# A minibinder against a Lyngbya hemolysin-type calcium-binding region

Target, a hemolysin-type calcium-binding region from Lyngbya: MTTLNFDENTYLQQHSDVAEAVAEGRLGSGYEHWVKFGFNEGRTPQIPFNEQFYLDFNPDVTEAVTNGNFVTGFEHYALFGASENRASVGSETREGSQLQ

Starting binder, 89 residues: SEKNEIVTLTFIVDGEIITLEVPKKDAKKVIKEKLKETIEKNKLKDYTLGSKTVLDKDGKKKTIFRLYDDKKLAIMSVAVKVDEDFNLN

Modelled complex:
């Protein structure tokens, strides 16, 4: 059995727009955001995940999202992609991804 | 439909991604119990349950059930990983 639990601090650190909304009182928590909006926006609660990267690197998933079979690339990743060993972010997790 | 066939259920629900392996004969019950629990926990009034059949990368059938709230936002998704048509009747 594999379970990923929601981590409030990690979610806010990965999603600065959500963190700002919580700090300004427009949302009660990052958890509230994820339940109401984040899942549908392809935001991961626990691990680095980049929606645009995932769709760009997996054109079959992009087609399936466009056709309405999946809500987002994140939904595909969570339901299938991780178990299929698909990358959730670039292989250069910051080590060689800087443009400078 | 052999006895003791194990199927994998993967849920996205309540801020969690949960994978369960259950006997195929119990899969409908497990899904229905999680749906009821999720509906009650989230106090959903006018929810909708949708179903999609998709193919995995190997061409095998999988079924997704998706629970929507009254604003058509996905509240829960579950993938039933069995290569056949699957319904909750």
């Amino acid at each position: 059995m594999t379970t990923l639990n929601f981590d409030e601090n990690t979610y806010l650190q990965q999603h600065s727009d959500v963190a700002e909304a919580v700090a300004e009182g427009r949302l009660g928590s990052g958890y509230e955001h994820w339940v109401k909006f984040g899942f549908n926006e392809g935001r991961t609660p626990q691990i680095p995940f980049n929606e645009q990267f995932y769709l760009d690197f997996n054109p079959d998933v992009t087609e399936a999202v466009t056709n309405g079979n999946f809500v987002t690339g994140f939904e595909h990743y969570a339901l299938f992609g991780a178990s299929e060993n698909r990358a959730s972010v670039g292989s250069e997790t910051r080590e060689g991804s800087q443009l400078q | 439909s052999e006895k003791n066939e194990i199927v994998t259920l993967t849920f996205i629900v309540d801020g969690e991604i949960i994978t369960l392996e259950v006997p195929k004969k119990d899969a409908k019950k497990v899904i229905k119990e999680k749906l009821k629990e999720t509906i009650e926990k989230n106090k959903l009034k006018d929810y909708t349950l949708g179903s999609k059949t998709v193919l995995d990368k190997d061409g095998k059938k999988k079924t997704i059930f998706r629970l929507y709230d009254d604003k058509k936002l996905a509240i829960m998704s579950v993938a039933v990983k069995v290569d056949e048509d699957f319904n909750l009747n």

The site combines a helical surface rich in hydrophobic residues, including target W34, F39, F74, A78, L79 and F80, with a short strand running from target T2 to L4. The starting binder pairs its second strand with that target strand and lays I12, V54, I64 and A79 against the hydrophobic surface. Binder R66 and S77 meet the acidic target residue E75.

All structures and outcomes here come from computation, and no affinity has been measured. Each variant is built on the best design so far, called the parent, and compared with it.

## 1. K52->F/R66->V

The K52->F/R66->V mutation greatly compromises predicted affinity. In the parent, binder K52 only grazes the target, whereas R66 forms a salt bridge with target E75, hydrogen-bonds to the backbone of target N69 and rests on target V71. Valine can make neither polar interaction, so R66->V is the likelier cause, although the variant cannot be placed reliably.

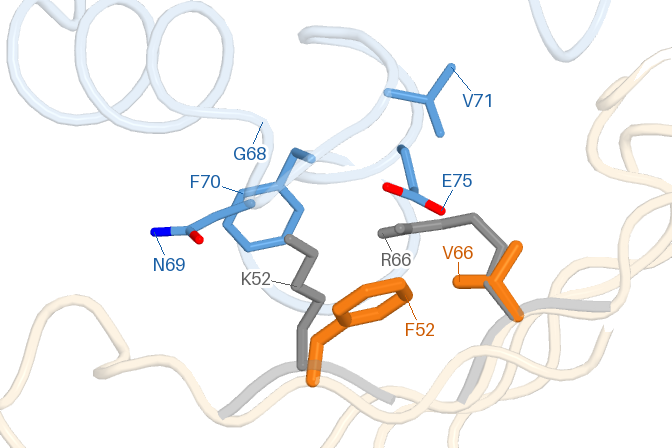
R66->V and K52->F overlaid on the parent's pose, with old side chains gray, new ones orange, and target residues including N69, V71 and E75 blue. In every panel, a dashed line is a polar contact in that particular model; the discussion ignores those that don't recur across predictions.

## 2. K62->E/S77->R

Following K62->E/S77->R, the complex is predicted to be far less stable. The parent's K62 lies against target F80, and its S77 hydrogen-bonds to target E75. Arginine might seem a natural partner for that glutamate, but it may not fit where serine does. With no dependable pose, the charge reversal at binder position 62 is also a suspect.

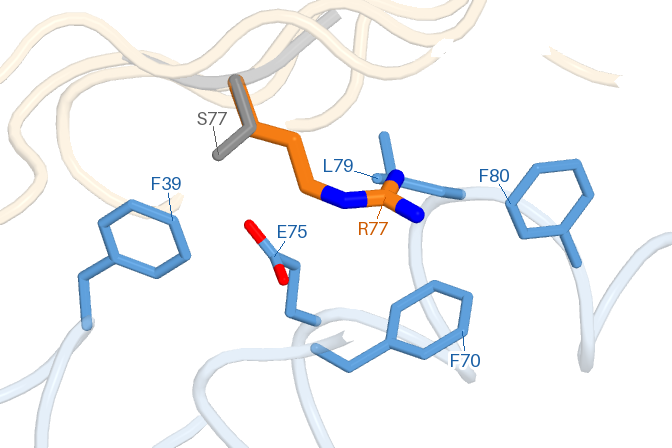
S77->R overlaid on the parent's pose, near target F39, E75 and L79.

## 3. I12->T/I18->F/L73->T

When I12->T/I18->F/L73->T is introduced, the modelled complex is weaker. Binder I12 normally nestles among target W34, F39, E75, A78 and L79. Binder L73 touches target N40, and binder I18 skims the target strand. Threonine at position 12 plausibly gives up hydrophobic burial, but the new contacts are uncertain.

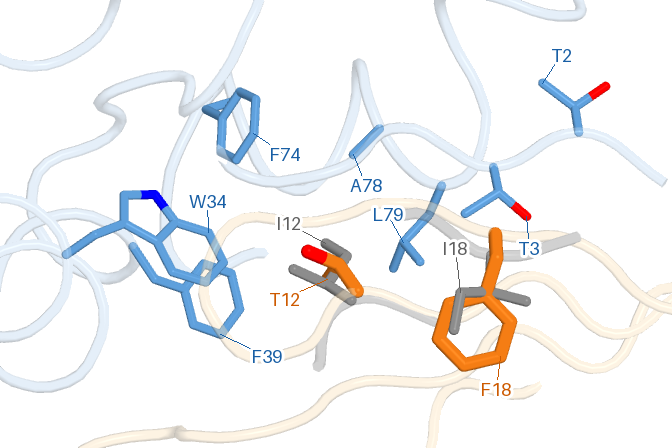
I12->T and I18->F overlaid on the parent's pose, with target T2, T3, W34, F39 and L79.

## 4. I12->M/V54->R

For I12->M/V54->R, the model reports impaired binding. Binder position 12 trades a branched side chain for a flexible one, while binder V54, which sits against target N69, F70 and F80, becomes long and charged. Either could disturb the hydrophobic fit, and no reliable pose emerges to distinguish them. The starting design remains the parent.

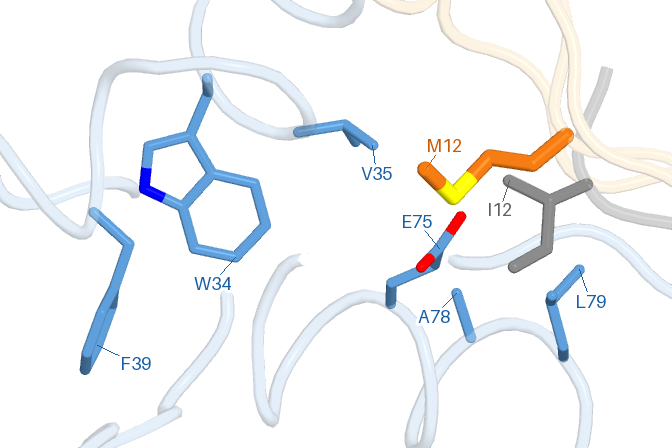
I12->M among target W34, F39, A78 and L79.

## 5. I12->L/E16->Q/N42->L

In the predictions, I12->L/E16->Q/N42->L appears to boost binding. Binder L12 keeps target F39, E75 and A78, and reaches F74 in place of W34 and L79. Leucine branches farther from the backbone than isoleucine, which may suit this pocket.

Binder Q16 sheds a charge and only brushes target N5, while binder L42 has no lasting contact in this model. Elsewhere, binder K57 gains a hydrogen bond to the backbone of target E84. No substitution can be credited alone, and all three pass into the new parent.

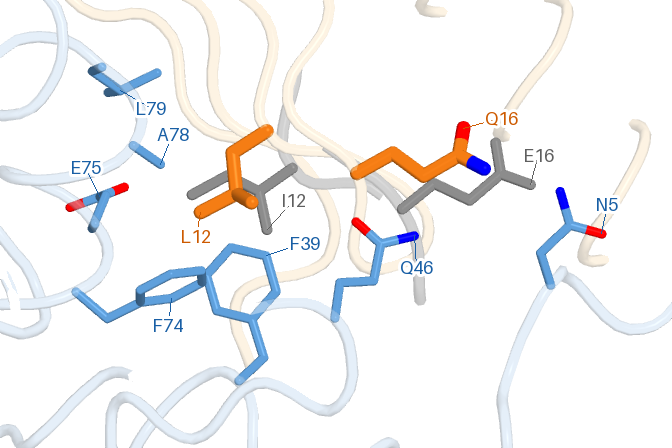
I12->L and E16->Q with target N5, F39, F74 and A78.

## 6. D14->L/Q16->H

Predicted binding after D14->L/Q16->H is about the same. Binder L14 settles on target W34, which aspartate hardly reaches. Binder H16 hydrogen-bonds to the backbone of target N5 and touches target P45, but binder K57 loses its bond to target E84. Added contacts need not produce a net gain, and the parent is kept.

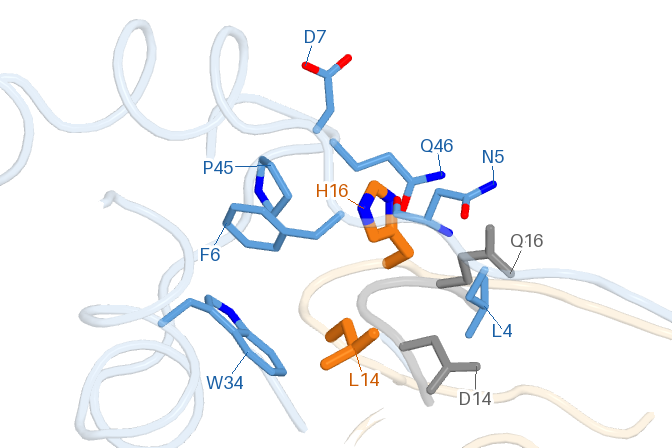
Q16->H and D14->L beside target N5, W34 and P45.

## 7. D56->L/V82->A

The D56->L/V82->A mutation greatly boosts predicted affinity. Binder D56 just reaches target E84, acid beside acid, whereas L56 lies against target F80. Exchanging a possible repulsion for hydrophobic contact is an appealing explanation, though binder A82, which has no steady target contact, could act through the fold. The gain comes even though binder K57 loses its hydrogen bonding to target E84 and approaches the like-charged target R86. This variant becomes the parent.

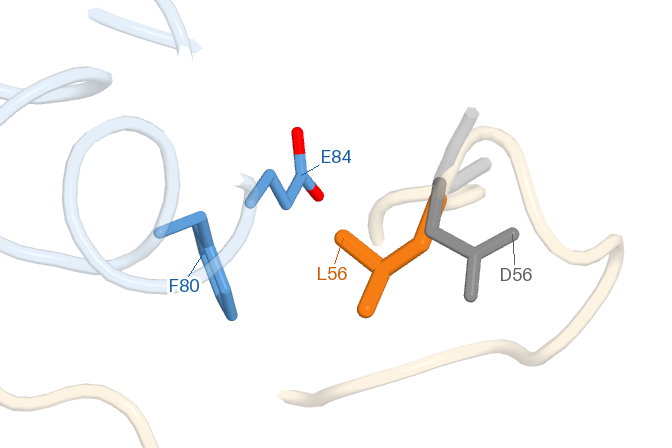
D56->L beside target F80 and E84.

## 8. L12->I/L56->D

Following L12->I/L56->D, the computed complex is much less stable. Both substitutions restore starting residues. In the current parent, binder L12 contacts target W34, F39, F74, E75 and A78, and isoleucine exchanges F74 for L79. Binder D56 gives up target F80. Since binder A82 is retained, it evidently cannot make up for the loss of these two leucines.

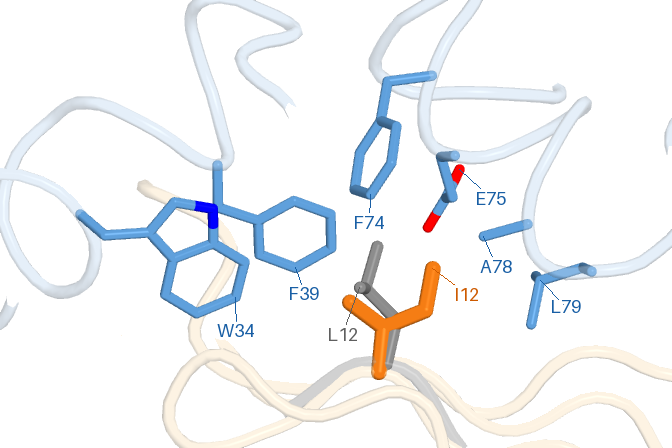
L12->I among target W34, F39, F74 and L79.

## 9. K41->E/L42->H

When K41->E/L42->H is introduced, the predicted complex is far weaker. Both positions lie on the binder's first helix. In this parent L42 rests on target V35, a contact that the more polar histidine scarcely maintains. Binder E41 loses lysine's slight touch on target Y31, and binder D14 loses its hydrogen bond to that tyrosine. This edge of the interface may matter more than its light contacts suggest.

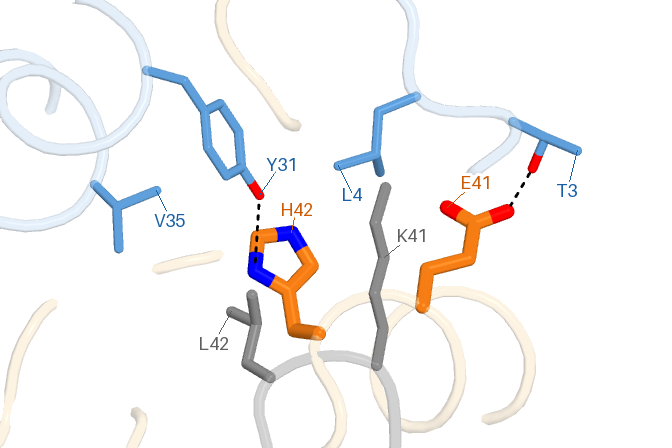
L42->H and K41->E with target Y31 and V35.

## 10. Q16->M/I17->L/A74->I

The model's result for Q16->M/I17->L/A74->I is severely impaired binding. In the parent, Q16 hydrogen-bonds to target N5, I17 pairs backbones with target L4, and A74 fits against target F39 while its backbone bonds to target N40. Methionine lacks glutamine's amide, leucine favors strands less than isoleucine does, and a larger residue at position 74 may crowd the target. The pose is too uncertain to choose among these explanations.

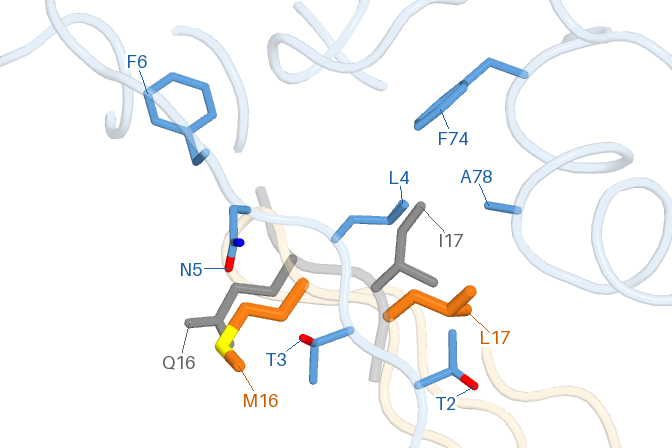
I17->L and Q16->M near target L4, N5, F74 and A78.

## 11. L12->I/Q16->E

By the calculation, L12->I/Q16->E appears to compromise binding badly. Binder I12 keeps all of leucine's partners and adds target L79, so lost pocket contacts do not explain the result. Binder E16 still touches target N5 but no longer hydrogen-bonds to it, and binder I17 and T19 lose their backbone bonds to target L4 and T2. Disrupted strand pairing is the likelier problem.

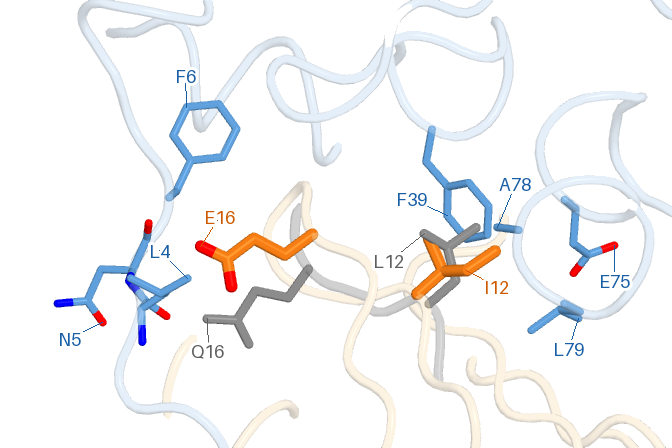
L12->I and Q16->E with target L4, N5, F39 and L79.

## 12. L12->I/D14->N

Binding after L12->I/D14->N is predicted to be much weaker. Binder I12 exchanges target F74 for L79, and binder N14 loses aspartate's hydrogen bond to target Y31, perhaps because a neutral amide is a poorer acceptor. A new backbone bond from binder G15 to target F6 does not compensate. Isoleucine at position 12 also accompanies the losses in variants 8 and 11, which is suggestive, but each time another substitution comes with it.

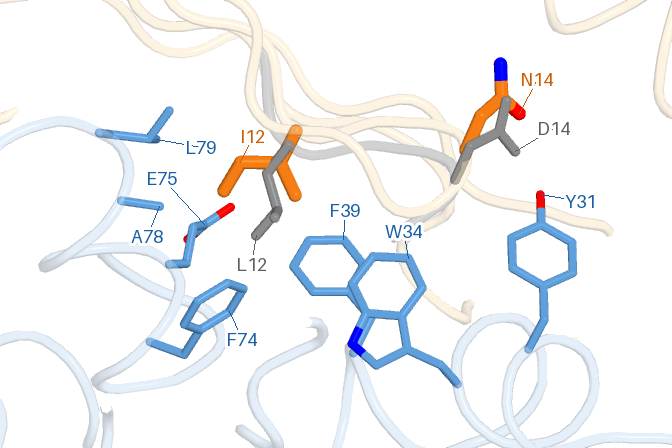
L12->I and D14->N with target Y31, W34, F74 and L79.

## 13. T10->S/N87->S

The T10->S/N87->S mutation raises predicted affinity. Binder S10 touches target L79 just as threonine does, and binder position 87 has no steady target contact before or after. The differences appear in a binder loop: G15 forms backbone hydrogen bonds with target F6 and Q46, and D14 settles against target Y31. Removing a methyl group at position 10 may let this loop seat better, although neither substitution is tested alone. Both are carried into the new parent.

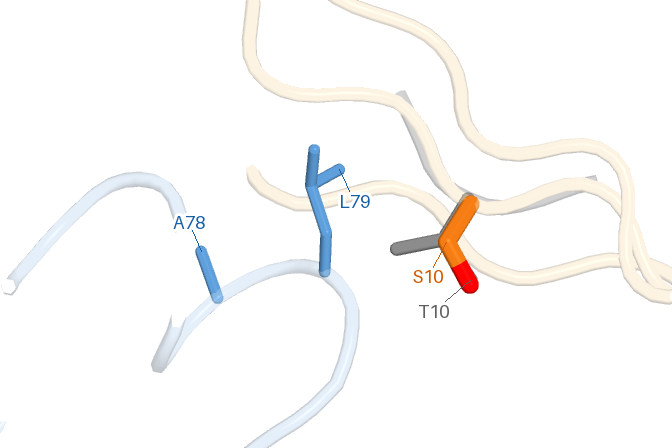
T10->S beside target A78 and L79.

## 14. S10->N/L20->F

Following S10->N/L20->F, the modelled complex is far less stable. Locally little seems amiss: binder N10 adds a hydrogen bond to the backbone of target L79, and binder F20 keeps leucine's contact with target M1. However, binder G15 loses its bonds to target F6 and Q46, and binder I17 loses its backbone bond to target L4. The larger side chains may push the paired backbones out of alignment.

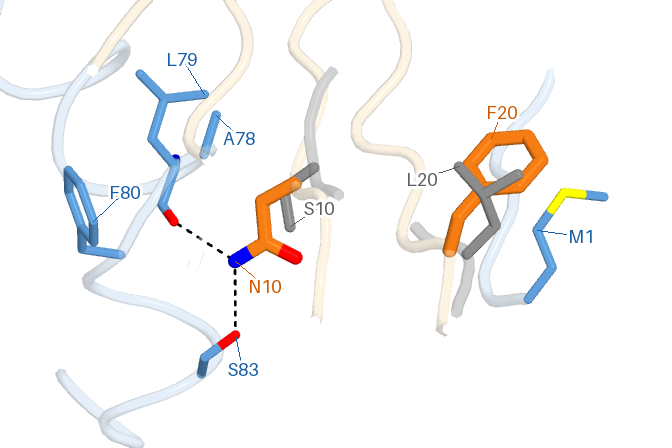
S10->N and L20->F with target M1, A78 and L79.

## 15. S10->M/G15->M/K41->F

When S10->M/G15->M/K41->F is introduced, the complex is expected to be much weaker. Binder M10 stays on target L79, and binder F41 finds no stable partner. Binder M15 reaches target F74 but forfeits glycine's backbone bonds, and the bonds from binder Q16 and I17 to target N5 and L4 also disappear. Glycine can adopt backbone angles that strain other residues, and this loop may rely on that freedom.

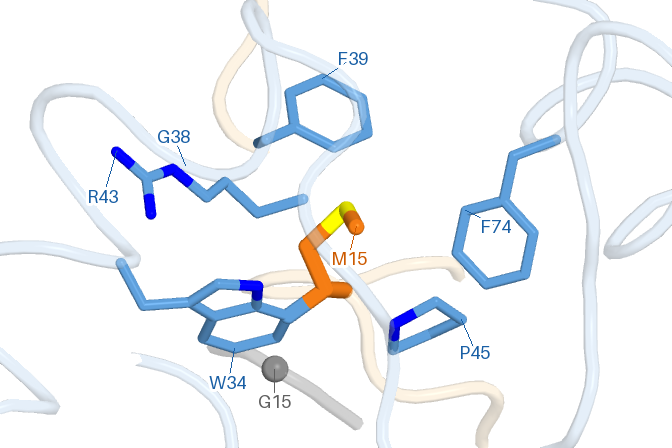
G15->M near target W34, P45 and F74, with the parent overlaid on the variant's pose.

## 16. G15->S/Q16->T/L73->S

For G15->S/Q16->T/L73->S, the model predicts sharply impaired binding. The binder shifts, and its S15 touches target W34 instead of bonding to target F6 and Q46. The shorter binder residues T16 and S73 lose target N5 and N40 respectively, and binder I17 separates from target L4. Even a small side chain at position 15 may be too much, though the other substitutions could also contribute.

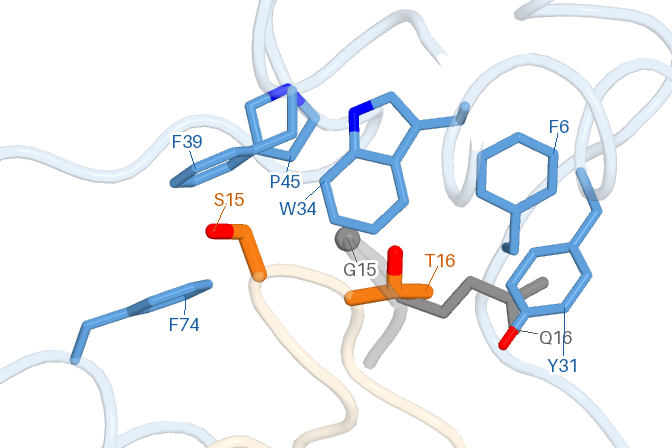
G15->S and Q16->T near target F6, W34 and P45, with the parent overlaid on the variant's pose.

## 17. L12->M/S77->I

In the predictions, L12->M/S77->I appears to compromise binding heavily. The parent's L12 occupies the aromatic pocket, and its S77 hydrogen-bonds to target E75. Methionine changes the shape offered to the pocket, while isoleucine replaces a hydroxyl with nonpolar bulk beside a charge. The variant has no trustworthy pose, but together with variant 2 it suggests that binder position 77 suits a small polar residue.

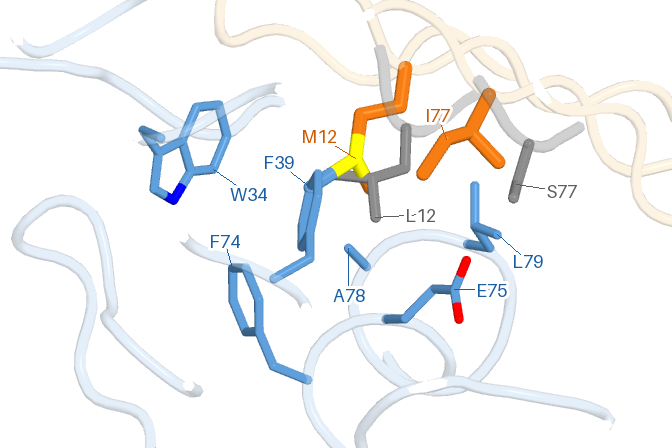
L12->M and S77->I with target W34, F39, F74 and E75.

## 18. R66->M/K81->N

Computed binding after R66->M/K81->N is far weaker. Methionine cannot reproduce binder R66's salt bridge to target E75 or its bond to target N69. Asparagine may be too short to replace binder K81, which lies along target F80 and bonds to the backbone of target L79. The new arrangement is unresolved, but as in variant 1, removing R66 coincides with a large loss. The parent stays.

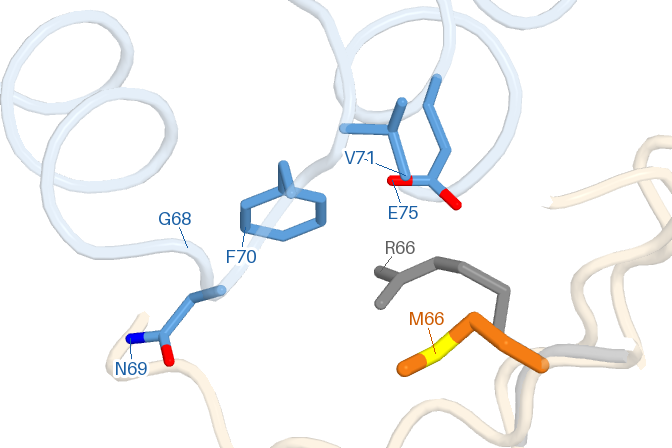
R66->M overlaid on the parent's pose, beside target N69, V71 and E75.

## The resulting design and what the target favors

The best design overall is variant 13: SEKNEIVTLSFLVDGQIITLEVPKKDAKKVIKEKLKETIEKLKLKDYTLGSKTVLLKDGKKKTIFRLYDDKKLAIMSVAVKADEDFSLN

It carries T10->S/I12->L/E16->Q/N42->L/D56->L/V82->A/N87->S. Its interface is modelled with confidence, and its predicted binding is far better than that of the starting design.

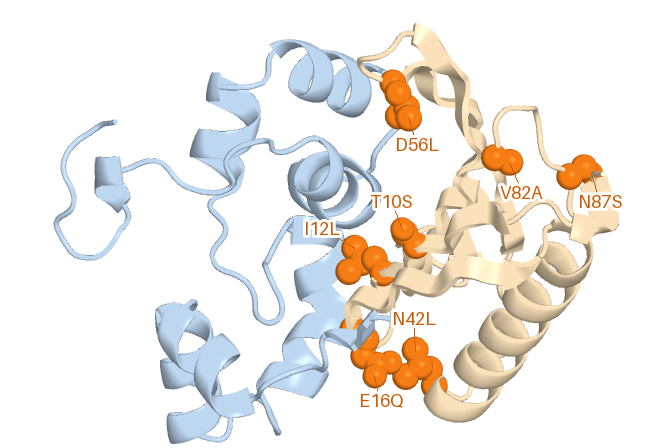
The whole final complex, with the target pale blue, the binder pale orange and side chains that differ from the start as orange spheres.

The predictions favor hydrophobic side chains over the target's helices. Binder L12 fills the pocket formed by target W34, F39, F74 and A78, and binder L42 covers target V35. Binder V54, L56, I64 and A79 cover the patch around target F70, L79 and F80. Target E75 is best served by polar partners, a long positive R66 and a small hydrogen-bonding S77 on the binder.

They also favor backbone pairing, from binder G15, I17 and T19 to target F6, L4 and T2. The preferred residues around this pairing are a small serine at binder position 10, glycine at 15, aspartate at 14 to bond with target Y31, and glutamine at 16 to bond with target N5.

On the binder, the predictions argue against bulk at positions 10, 15 and 77, acids at 16 and 56, replacing the leucines at 12 and 42, and removing R66. Because every variant combines substitutions, these preferences for single positions remain inferences. More broadly, the predictions disfavor new side-chain contacts that come at the cost of backbone pairing with the target's strand.